# Antibody variants against the transcription factor CPC

The target is CPC, a small transcription factor from flowering plants.

Target sequence: MDQSSNENFVNSIEEKSQSSKPEFSEQEVDLISRMYKLVGEKWSLIAGRIPGRTAEEIEKYWKLKEHRNSSRS

The binder is an antibody Fv, comprising the variable domains of a heavy chain (HC) and a light chain (LC).

Starting design: VH: EVQLVESGAEVKKPGSSVKVSCKASGGTFRDYIFSWVRQAPGQGLEWMGRIIPLFDTTRYAQKFQGRVTITADESTSTAYMELSSLRSEDTAVYYCAREDLVSYSEYFEYWGQGTTVTVSS VL: QSALTQPASVSGSLGQSVTISCTGTSSNIGGYDYVSWYQQHPGKAPNLMIYDTNRASGVSNRFSGSKSGNTASLTISGLQAEDEADYYCSSGDDSMDPVFGGGTKLTVL

Folding the sequences together gives this model.
């Protein structure tokens, strides 16, 4: 359960369109998770649903998240 | 029940604009992608662009870049396509089509009934 | 731009089978796992028949889809008069832009 919402510290102004930021929003994380459950490691397909993100970024995010979940819980 | 209901037929003069609406029912509006596909008389299907309402982002086919604007209004569950600087070759039936945002592949499961736009002098 | 190539027309007799081809490139059909097929009767909107190898809801098992390399195929068995329509294939590419074939008119003899 990663809506830990940590990615939500924002209010306002920084909604700058800094697309290179590493953090995925709650909406992006939810979508990545739902797509992965459906299509697996088809990262290019998943990236096509998420504007401003590359398949490489999504794969790296997902694999880091999977590693952290399996080691911490 | 899923339905996509488009606005009525339009007759336009060259140089003007047209805005077609597509009211969607069934499901949660932000779970979908809405595309616009047109078909000139006797011709095939031609994708024009799409909107992903969840992110409020659009993508347009290169042919229409600069002339098409696709928008969505979640409060009315309605997508819109506006085509400007109309020419006679824009005479076509304009369809809206919906696909699930979370989907195994790209396919248009539901289509509007089509809006006929006639551009004549 | 890699339009998908379909024959302009195919025909078959009642009760027979026909196959409609859809040929693209490695940047769409060949590199993409998914192809969809649409049936369109005159004056009507397109109707989804096949996505990947699955039939859309309510579609008869007489319709089946397959793909090999850069070519996708729609096979309609047991042809019926109401199968007479235009058929379009579609595929996405790495940019997720759908590409349609030029359409195939099926005539049932």
């Amino acid at each position: 359960m990663d809506q830990s919402s940590n990615e939500n510290f924002v209010n306002s102004i920084e909604e700058k369109s800094q697309s290179s930021k590493p953090e995925f929003s709650e909406q992006e994380v939810d979508l990545i998770s739902r797509m992965y459950k459906l299509v697996g490691e088809k990262w290019s397909l998943i990236a096509g649903r998420i504007p401003g993100r590359t398949a490489e970024e999504i794969e790296k995010y997902w694999k880091l998240k999977e590693h952290r979940n399996s080691s911490r819980s | 029940e899923v339905q996509l209901v488009e606005s009525g037929a339009e007759v336009k003069k060259p140089g003007s604009s047209v805005k077609v609406s597509c009211k969607a029912s069934g499901g949660t509006f932000r779970d979908y992608i809405f595309s616009w596909v047109r078909q000139a008389p006797g011709q095939g299907l031609e994708w024009m662009g799409r909107i992903i309402p969840l992110f409020d982002t659009t993508r347009y086919a290169q042919k229409f870049q600069g002339r098409v604007t696709i928008t969505a209004d979640e409060s009315t569950s309605t997508a819109y396509m506006e085509l400007s600087s109309l020419r006679s070759e824009d005479t076509a039936v304009y369809y809206c089509a919906r696909e699930d945002l979370v989907s195994y592949s790209e396919y248009f499961e539901y289509w509007g009934q089509g809006t006929t736009v006639t551009v004549s002098s | 731009q890699s339009a998908l190539t379909q024959p302009a027309s195919v025909s078959g007799s009642l009760g027979q089978s026909v196959t409609i081809s859809c040929t693209g490139t490695s940047s769409n059909i060949g590199g993409y796992d998914y192809v969809s097929w649409y049936q369109q009767h005159p004056g009507k909107a397109p109707n989804l028949m096949i996505y990947d190898t699955n039939r859309a809801s309510g579609v008869s098992n007489r319709f089946s889809g397959s793909k090999s390399g850069n070519t996708a195929s729609l096979t309609i068995s047991g042809l019926q008069a109401e199968d007479e329509a235009d058929y379009y294939c579609s595929s996405g590419d790495d940019s997720m832009d759908p590409v349609f074939g030029g359409g195939t008119k099926l005539t049932v003899l």

The site on CPC is mostly helical. One stretch supplies Gln27, Glu28, Leu31, Arg34, Met35, Leu38 and Val39, and another supplies Ser44, Leu45, Gly48 and Arg49, followed by Ile50 and Pro51 in a loop.

Antibody residues are labelled HC or LC and numbered sequentially along each chain; unlabelled residues belong to the target. All structures and binding effects described here are computed, not measured. Each design is made from, and compared with, the best so far, called the working design.

## Design 1: HC F55Y and HC S103L

HC Phe55, in CDR-H2, rests against the target's Glu28, Leu31 and Pro51, while HC Ser103, in CDR-H3, grazes Met35, Leu38, Val39, Leu45 and Arg49. With both replaced, the design ranks worse than the start. It cannot be placed reliably on CPC, but either larger side chain might crowd the interface.

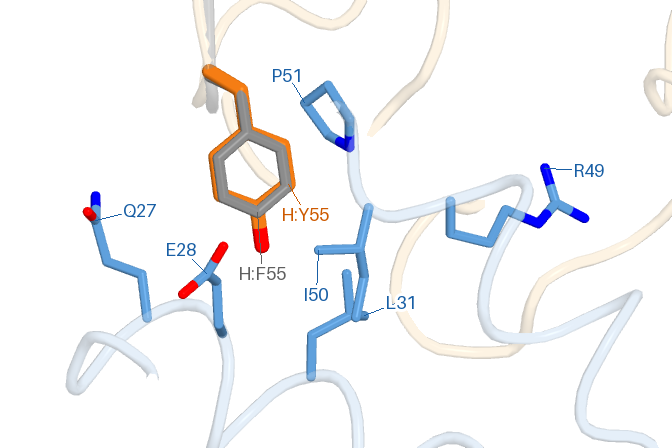
HC F55Y overlaid on the working design's pose near Glu28, Leu31 and Pro51, with the old side chain gray, the new one orange and target residues blue. In every panel, a dashed line is a polar contact in that particular model; a bond that most other predictions lack is treated as absent in the text.

## Design 2: HC F55E and LC Y32W

Glutamate replaces the HC Phe55 ring beside Glu28 and Leu31, and tryptophan replaces LC Tyr32, which only brushes Leu45. Predicted affinity is lower. The new contacts are uncertain, though a carboxylate would plausibly repel Glu28 and suit the nonpolar Leu31 poorly.

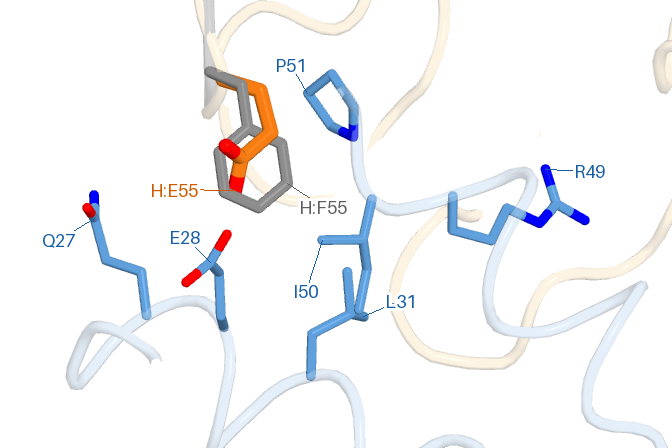
HC F55E overlaid on the working design's pose, with Glu28, Leu31 and Pro51.

## Design 3: HC F55L and HC V102S

HC Phe55 becomes leucine, and HC Val102, which lies against Arg34 and Met35, becomes serine. This design is expected to be a weaker binder. No dependable pose emerges. Serine may give up useful nonpolar packing, but the two replacements cannot be judged separately.

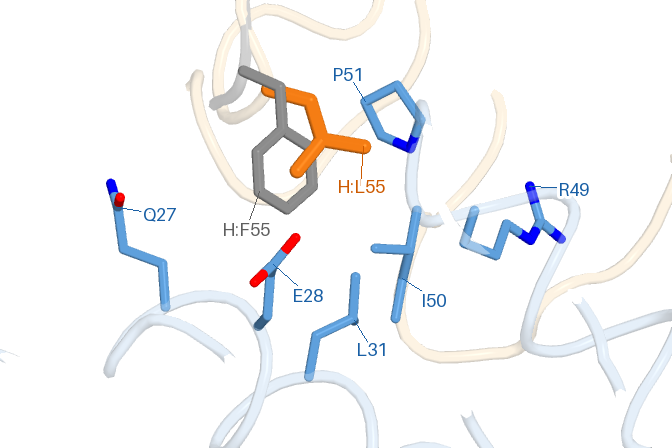
HC F55L superimposed on the working design's pose beside Glu28, Leu31 and Pro51.

## Design 4: HC F55G and HC L101I

Glycine removes the HC Phe55 side chain. Isoleucine replaces HC Leu101, which contacts Leu31 and hydrogen-bonds through its backbone to Arg49. The pair is predicted to impair binding. Although the geometry is unresolved, both old residues meet Leu31, so deleting one side chain and reshaping the other could uncover it.

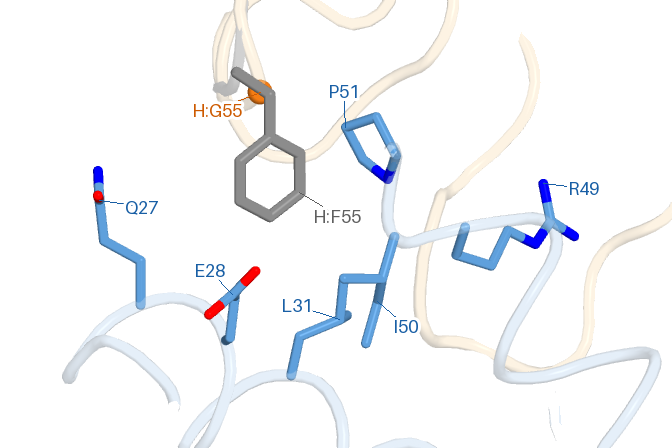
HC F55G laid onto the working design's pose near Glu28, Leu31 and Pro51.

## Design 5: HC V102T and HC E106L

HC Val102, against Arg34 and Met35, becomes threonine, while HC Glu106, in slight contact with Arg49, becomes leucine. The result ranks worse and has no trustworthy pose. Threonine keeps valine's shape but trades a methyl for a hydroxyl, so, as in design 3, polarity near Met35 may be costly.

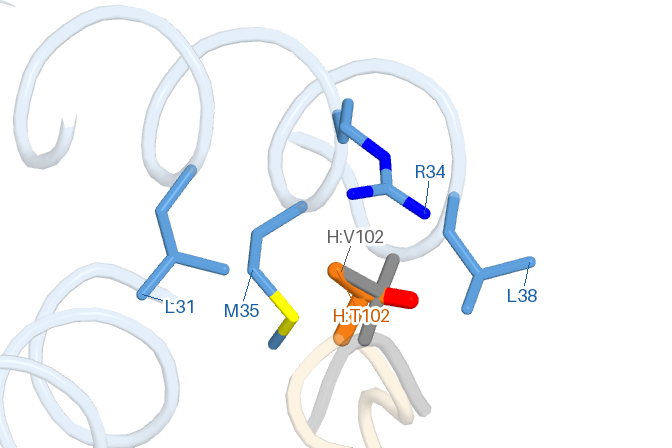
HC V102T overlaid on the working design's pose, with Arg34 and Met35.

## Design 6: HC D31P and HC F55Y

Proline replaces HC Asp31, which just reaches Arg34, and tyrosine again replaces HC Phe55. Together they are predicted to diminish binding. The complex is too uncertain to show why; proline could distort CDR-H1, or the tyrosine hydroxyl could fit poorly.

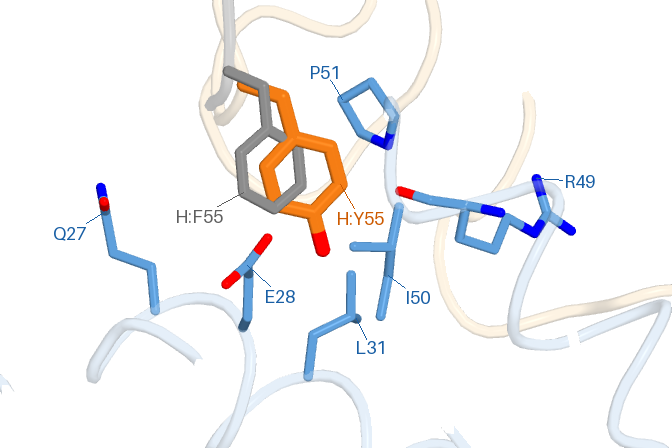
HC F55Y laid onto the working design's pose beside Glu28, Leu31 and Pro51.

## Design 7: HC F55L and LC M96G

Leucine at HC 55 now accompanies glycine in place of LC Met96, the CDR-L3 residue covering Leu45 and Gly48. Predicted affinity falls. The binding mode is unclear, but glycine would remove methionine's packing and might loosen the loop.

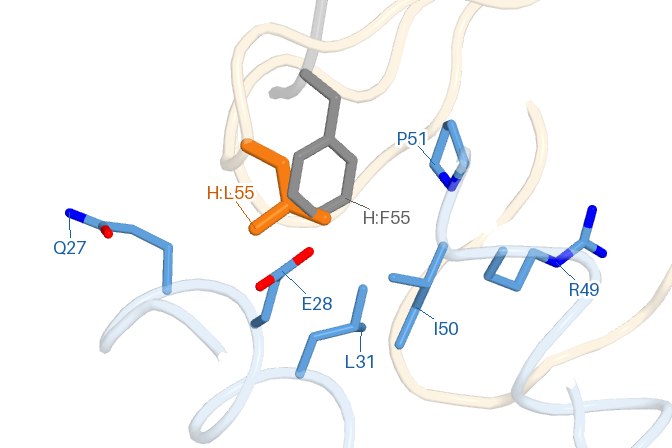
HC F55L with the target's Glu28, Leu31 and Pro51.

## Design 8: LC Y32S and LC D33N

Two CDR-L1 neighbours change: LC Tyr32, at the edge of Leu45, and LC Asp33, which forms a salt bridge with the target's Lys42. The design ranks about the same, so the start remains the working design. Asparagine is neutral, which suggests the salt bridge contributes little, although this pose is also unreliable.

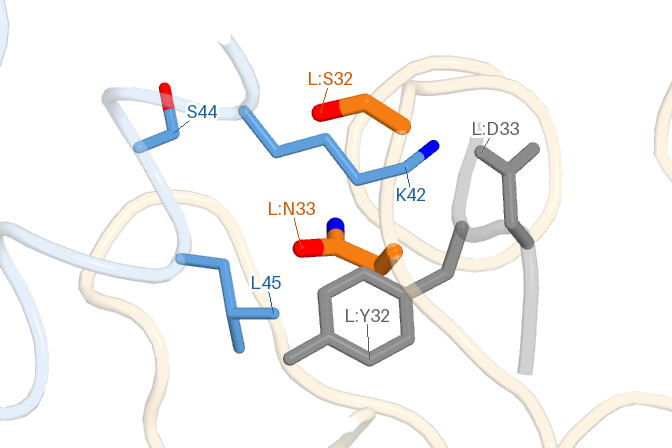
LC Y32S and LC D33N near Lys42, Ser44 and Leu45.

## Design 9: HC F55S and HC S105T

Serine replaces HC Phe55, and threonine replaces HC Ser105, which lightly touches Arg49. A weaker binder is expected. The contacts cannot be assigned, but serine is probably too small and polar to stand in for the ring over Leu31 and Pro51.

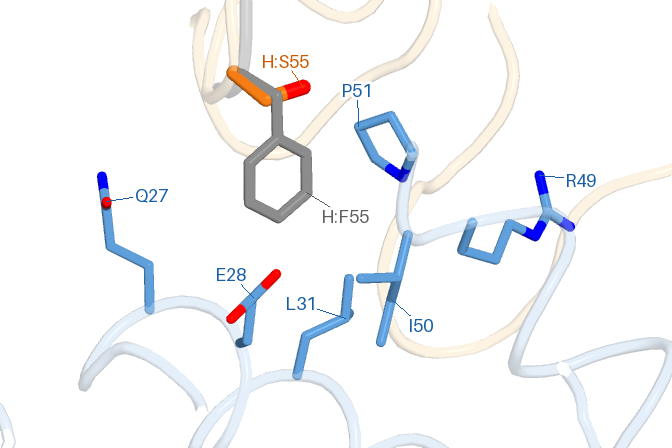
HC F55S superimposed on the working design's pose near Glu28, Leu31 and Pro51.

## Design 10: HC L101F and LC M96N

HC Leu101, a partner of Leu31 and Arg49, becomes phenylalanine, and LC Met96, over Leu45 and Gly48, becomes asparagine. This combination ranks worse. Without a settled pose, the explanation is tentative: the ring may be too bulky, or the amide too polar for Leu45.

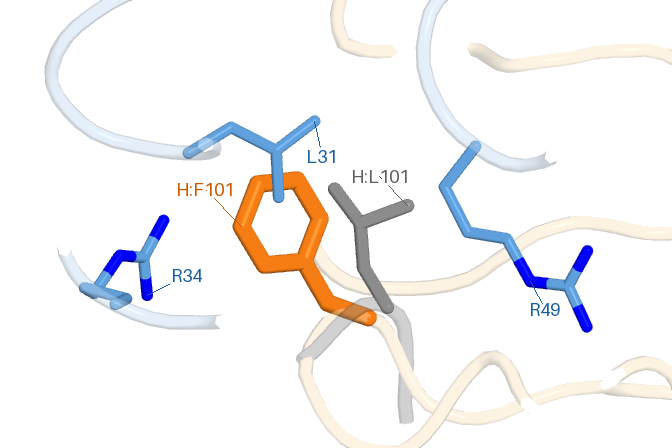
HC L101F with Leu31, Arg34 and Arg49.

## Design 11: HC F55H and HC L101W

HC Phe55 and HC Leu101, which share Leu31, become histidine and tryptophan. The replacements are predicted to impair binding. Their placement is doubtful, but added polarity at the first position and added bulk at the second could each disturb this nonpolar cluster.

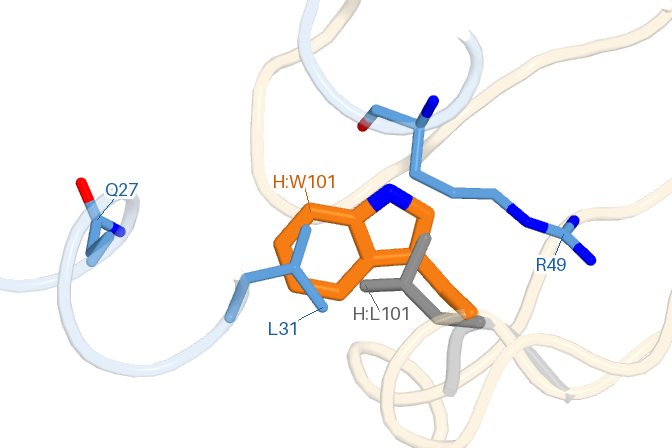
HC L101W overlaid on the working design's pose, with Gln27, Leu31 and Arg49.

## Design 12: HC L54G and LC M96P

Glycine replaces HC Leu54, which leans on Gln27, and proline replaces LC Met96 at Leu45 and Gly48. Predicted affinity is lower, and no clear pose results. Both replacements shorten a contacting side chain and alter backbone flexibility, so lost packing or changed loop shape may be responsible.

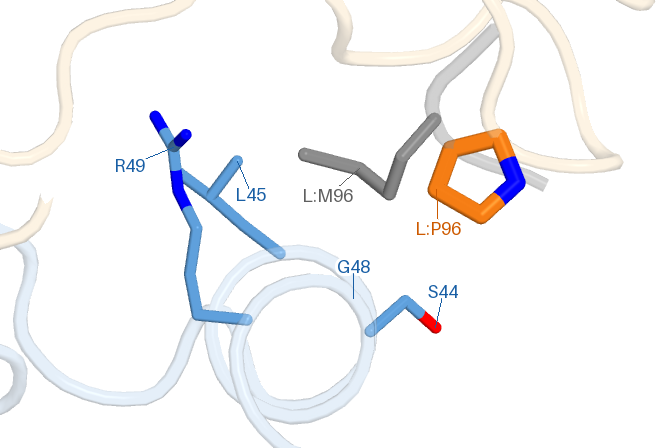
LC M96P laid onto the working design's pose beside Leu45, Gly48 and Arg49.

## Design 13: HC Y104P and LC T53S

HC Tyr104, which sits against Leu38, becomes proline. LC Thr53, which has no steady target contact, becomes serine. The design is expected to be a far stronger binder and becomes the working design, carrying both replacements forward.

HC Pro104 keeps the Leu38 contact, while LC Ser53 still makes no lasting contact. Elsewhere, HC Ile52 gains packing against Arg49, and HC Glu106 against Leu45. Proline restricts the backbone and may hold CDR-H3 in a shape that fits the helices. Its location makes it the likelier contributor, but neither replacement is tested alone.

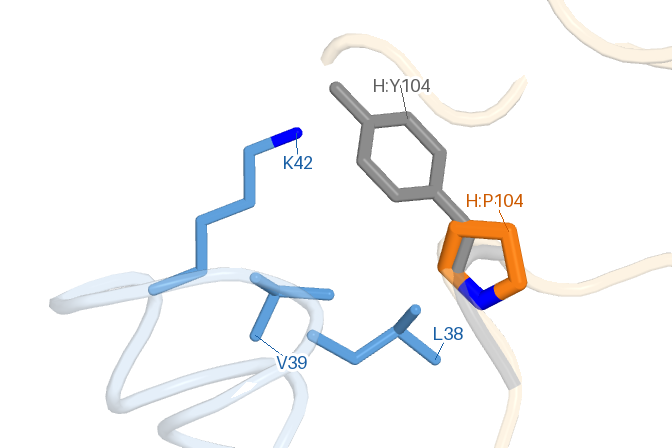
HC Y104P with Leu38, Val39 and Lys42.

## Design 14: HC R30S and HC P104L

Serine replaces HC Arg30, which skims Gln27, and leucine replaces the new HC Pro104 on Leu38. Predicted affinity is far lower, and the pose becomes uncertain. Since leucine, like tyrosine, offers ample nonpolar surface, proline's backbone constraint may be what matters, though losing the arginine could also contribute.

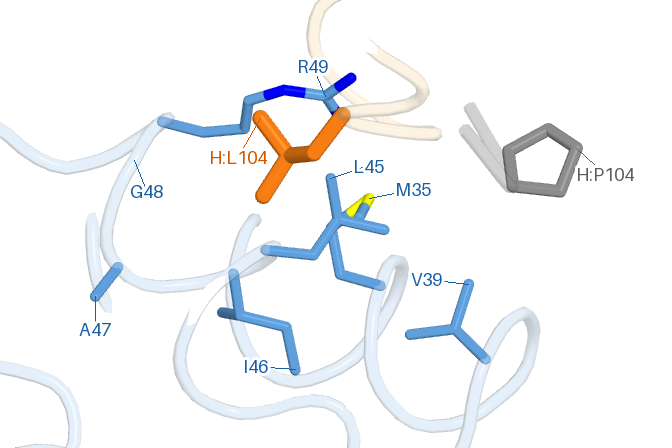
HC P104L overlaid on the working design's pose, with Met35, Val39, Leu45 and Arg49.

## Design 15: HC I52Y and HC S105Y

Tyrosines replace two partners of Arg49: HC Ile52, which packs against it, and HC Ser105, whose backbone hydrogen-bonds to it. The ranking is essentially unchanged, and neither replacement is kept.

HC Tyr52 contacts Arg49 and Pro51 and hydrogen-bonds to the Gly48 backbone. HC Tyr105 retains the backbone bond to Arg49, and HC Ser103 adds another. However, HC Arg50 loses its bond to Gly48, HC Val102 its packing on Met35, and LC Tyr34 its packing on Leu45. Gains and losses appear to cancel.

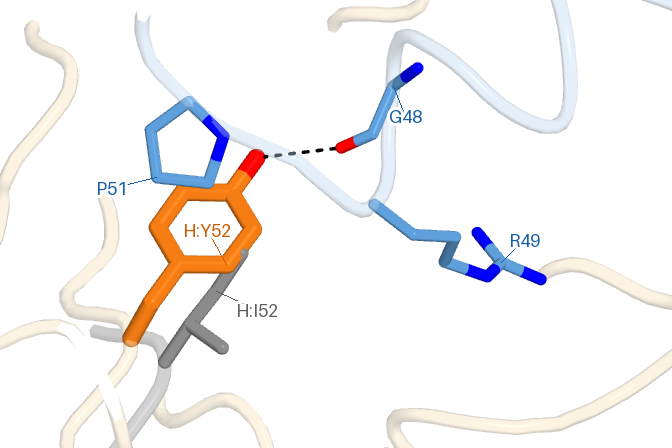
HC I52Y beside Gly48, Arg49 and Pro51.

## Design 16: HC S103Y and LC Y34V

HC Ser103, loosely surrounded by Met35, Leu38, Val39, Leu45 and Arg49, becomes tyrosine. LC Tyr34, against Lys42 and Leu45, becomes valine. The pair is predicted to diminish binding sharply, with no reliable pose. As with leucine in design 1, a large residue at HC 103 may not fit between the helices, and valine may also fall short of Leu45.

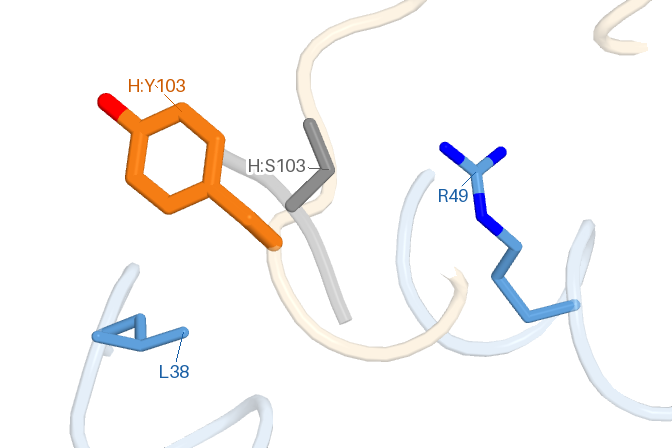
HC S103Y with Leu38 and Arg49.

## Design 17: HC F55L and HC E106Y

Leucine replaces HC Phe55, still against Glu28, Leu31 and Pro51, and tyrosine replaces HC Glu106, now against Leu45. These replacements are predicted to boost binding greatly, and both enter the working design.

The pose shifts. HC Leu55 packs against Gln27, Glu28 and Ile50, while HC Tyr106 only grazes Arg49. HC Leu54 gains contact with Gln27, LC Asp94 meets Ser44, and the HC Ser103 backbone hydrogen-bonds to Arg49. HC Arg50 loses its bond to the Gly48 backbone, and LC Met96 loses contact with Ser44.

The benefit may come from this overall reseating. HC F55L also appears in designs 3 and 7, which rank worse, so either its effect depends on the surrounding sequence or the accompanying replacements decide the outcomes.

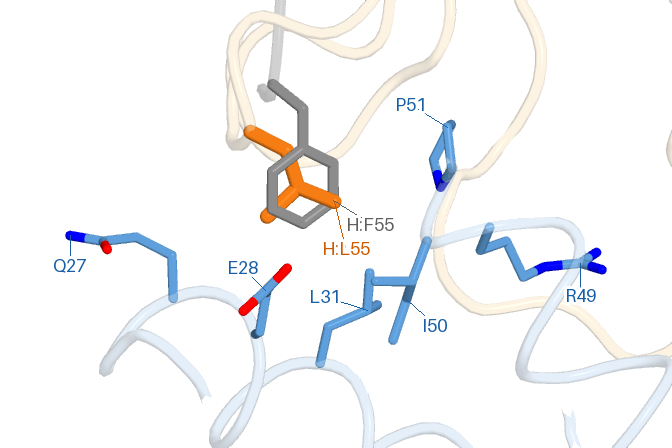
HC F55L with Gln27, Glu28, Leu31, Ile50 and Pro51.

## The final design

Design 17 is the best overall, ranking far better than the start with a confidently predicted interface. It carries HC F55L, HC Y104P, HC E106Y and LC T53S.

Final sequence: VH: EVQLVESGAEVKKPGSSVKVSCKASGGTFRDYIFSWVRQAPGQGLEWMGRIIPLLDTTRYAQKFQGRVTITADESTSTAYMELSSLRSEDTAVYYCAREDLVSPSYYFEYWGQGTTVTVSS VL: QSALTQPASVSGSLGQSVTISCTGTSSNIGGYDYVSWYQQHPGKAPNLMIYDSNRASGVSNRFSGSKSGNTASLTISGLQAEDEADYYCSSGDDSMDPVFGGGTKLTVL

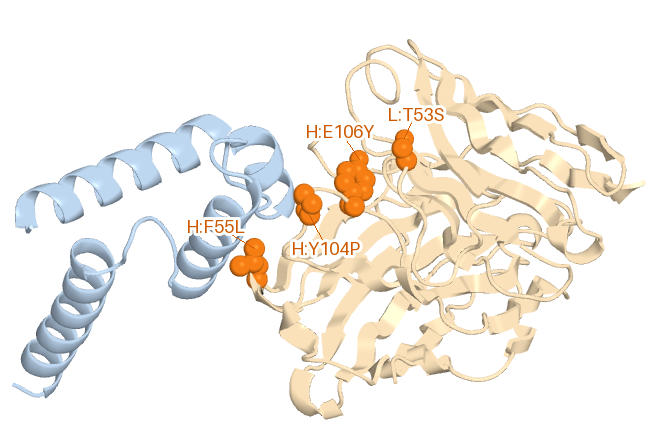
The final complex, with CPC pale blue, the antibody pale orange and side chains that differ from the start as orange spheres.

## What CPC wants from a binder

The predictions favor an interface centred on the target's Arg49, which hydrogen-bonds to the backbones of HC Leu101, HC Ser103 and HC Ser105 and is flanked by HC Ile52 and LC Met96. Around it, they favor compact side chains: leucine at HC 101 for Leu31, valine at HC 102 for Arg34 and Met35, a small serine at HC 103 and proline at HC 104 for Leu38.

HC 55 appears to suit a hydrophobic residue, either phenylalanine or, alongside HC Pro104 and HC Tyr106, leucine. At the margins, HC Asp31 forms a salt bridge with Arg34, while LC Tyr34 and LC Asp94 cover Leu45.

Because replacements always come in pairs, each positional preference is an inference. With that caution, the predictions argue against polar residues or glycine at HC 55, aromatic bulk at HC 101, hydroxyls at HC 102, large side chains at HC 103, giving up HC Pro104, and shortening LC Met96.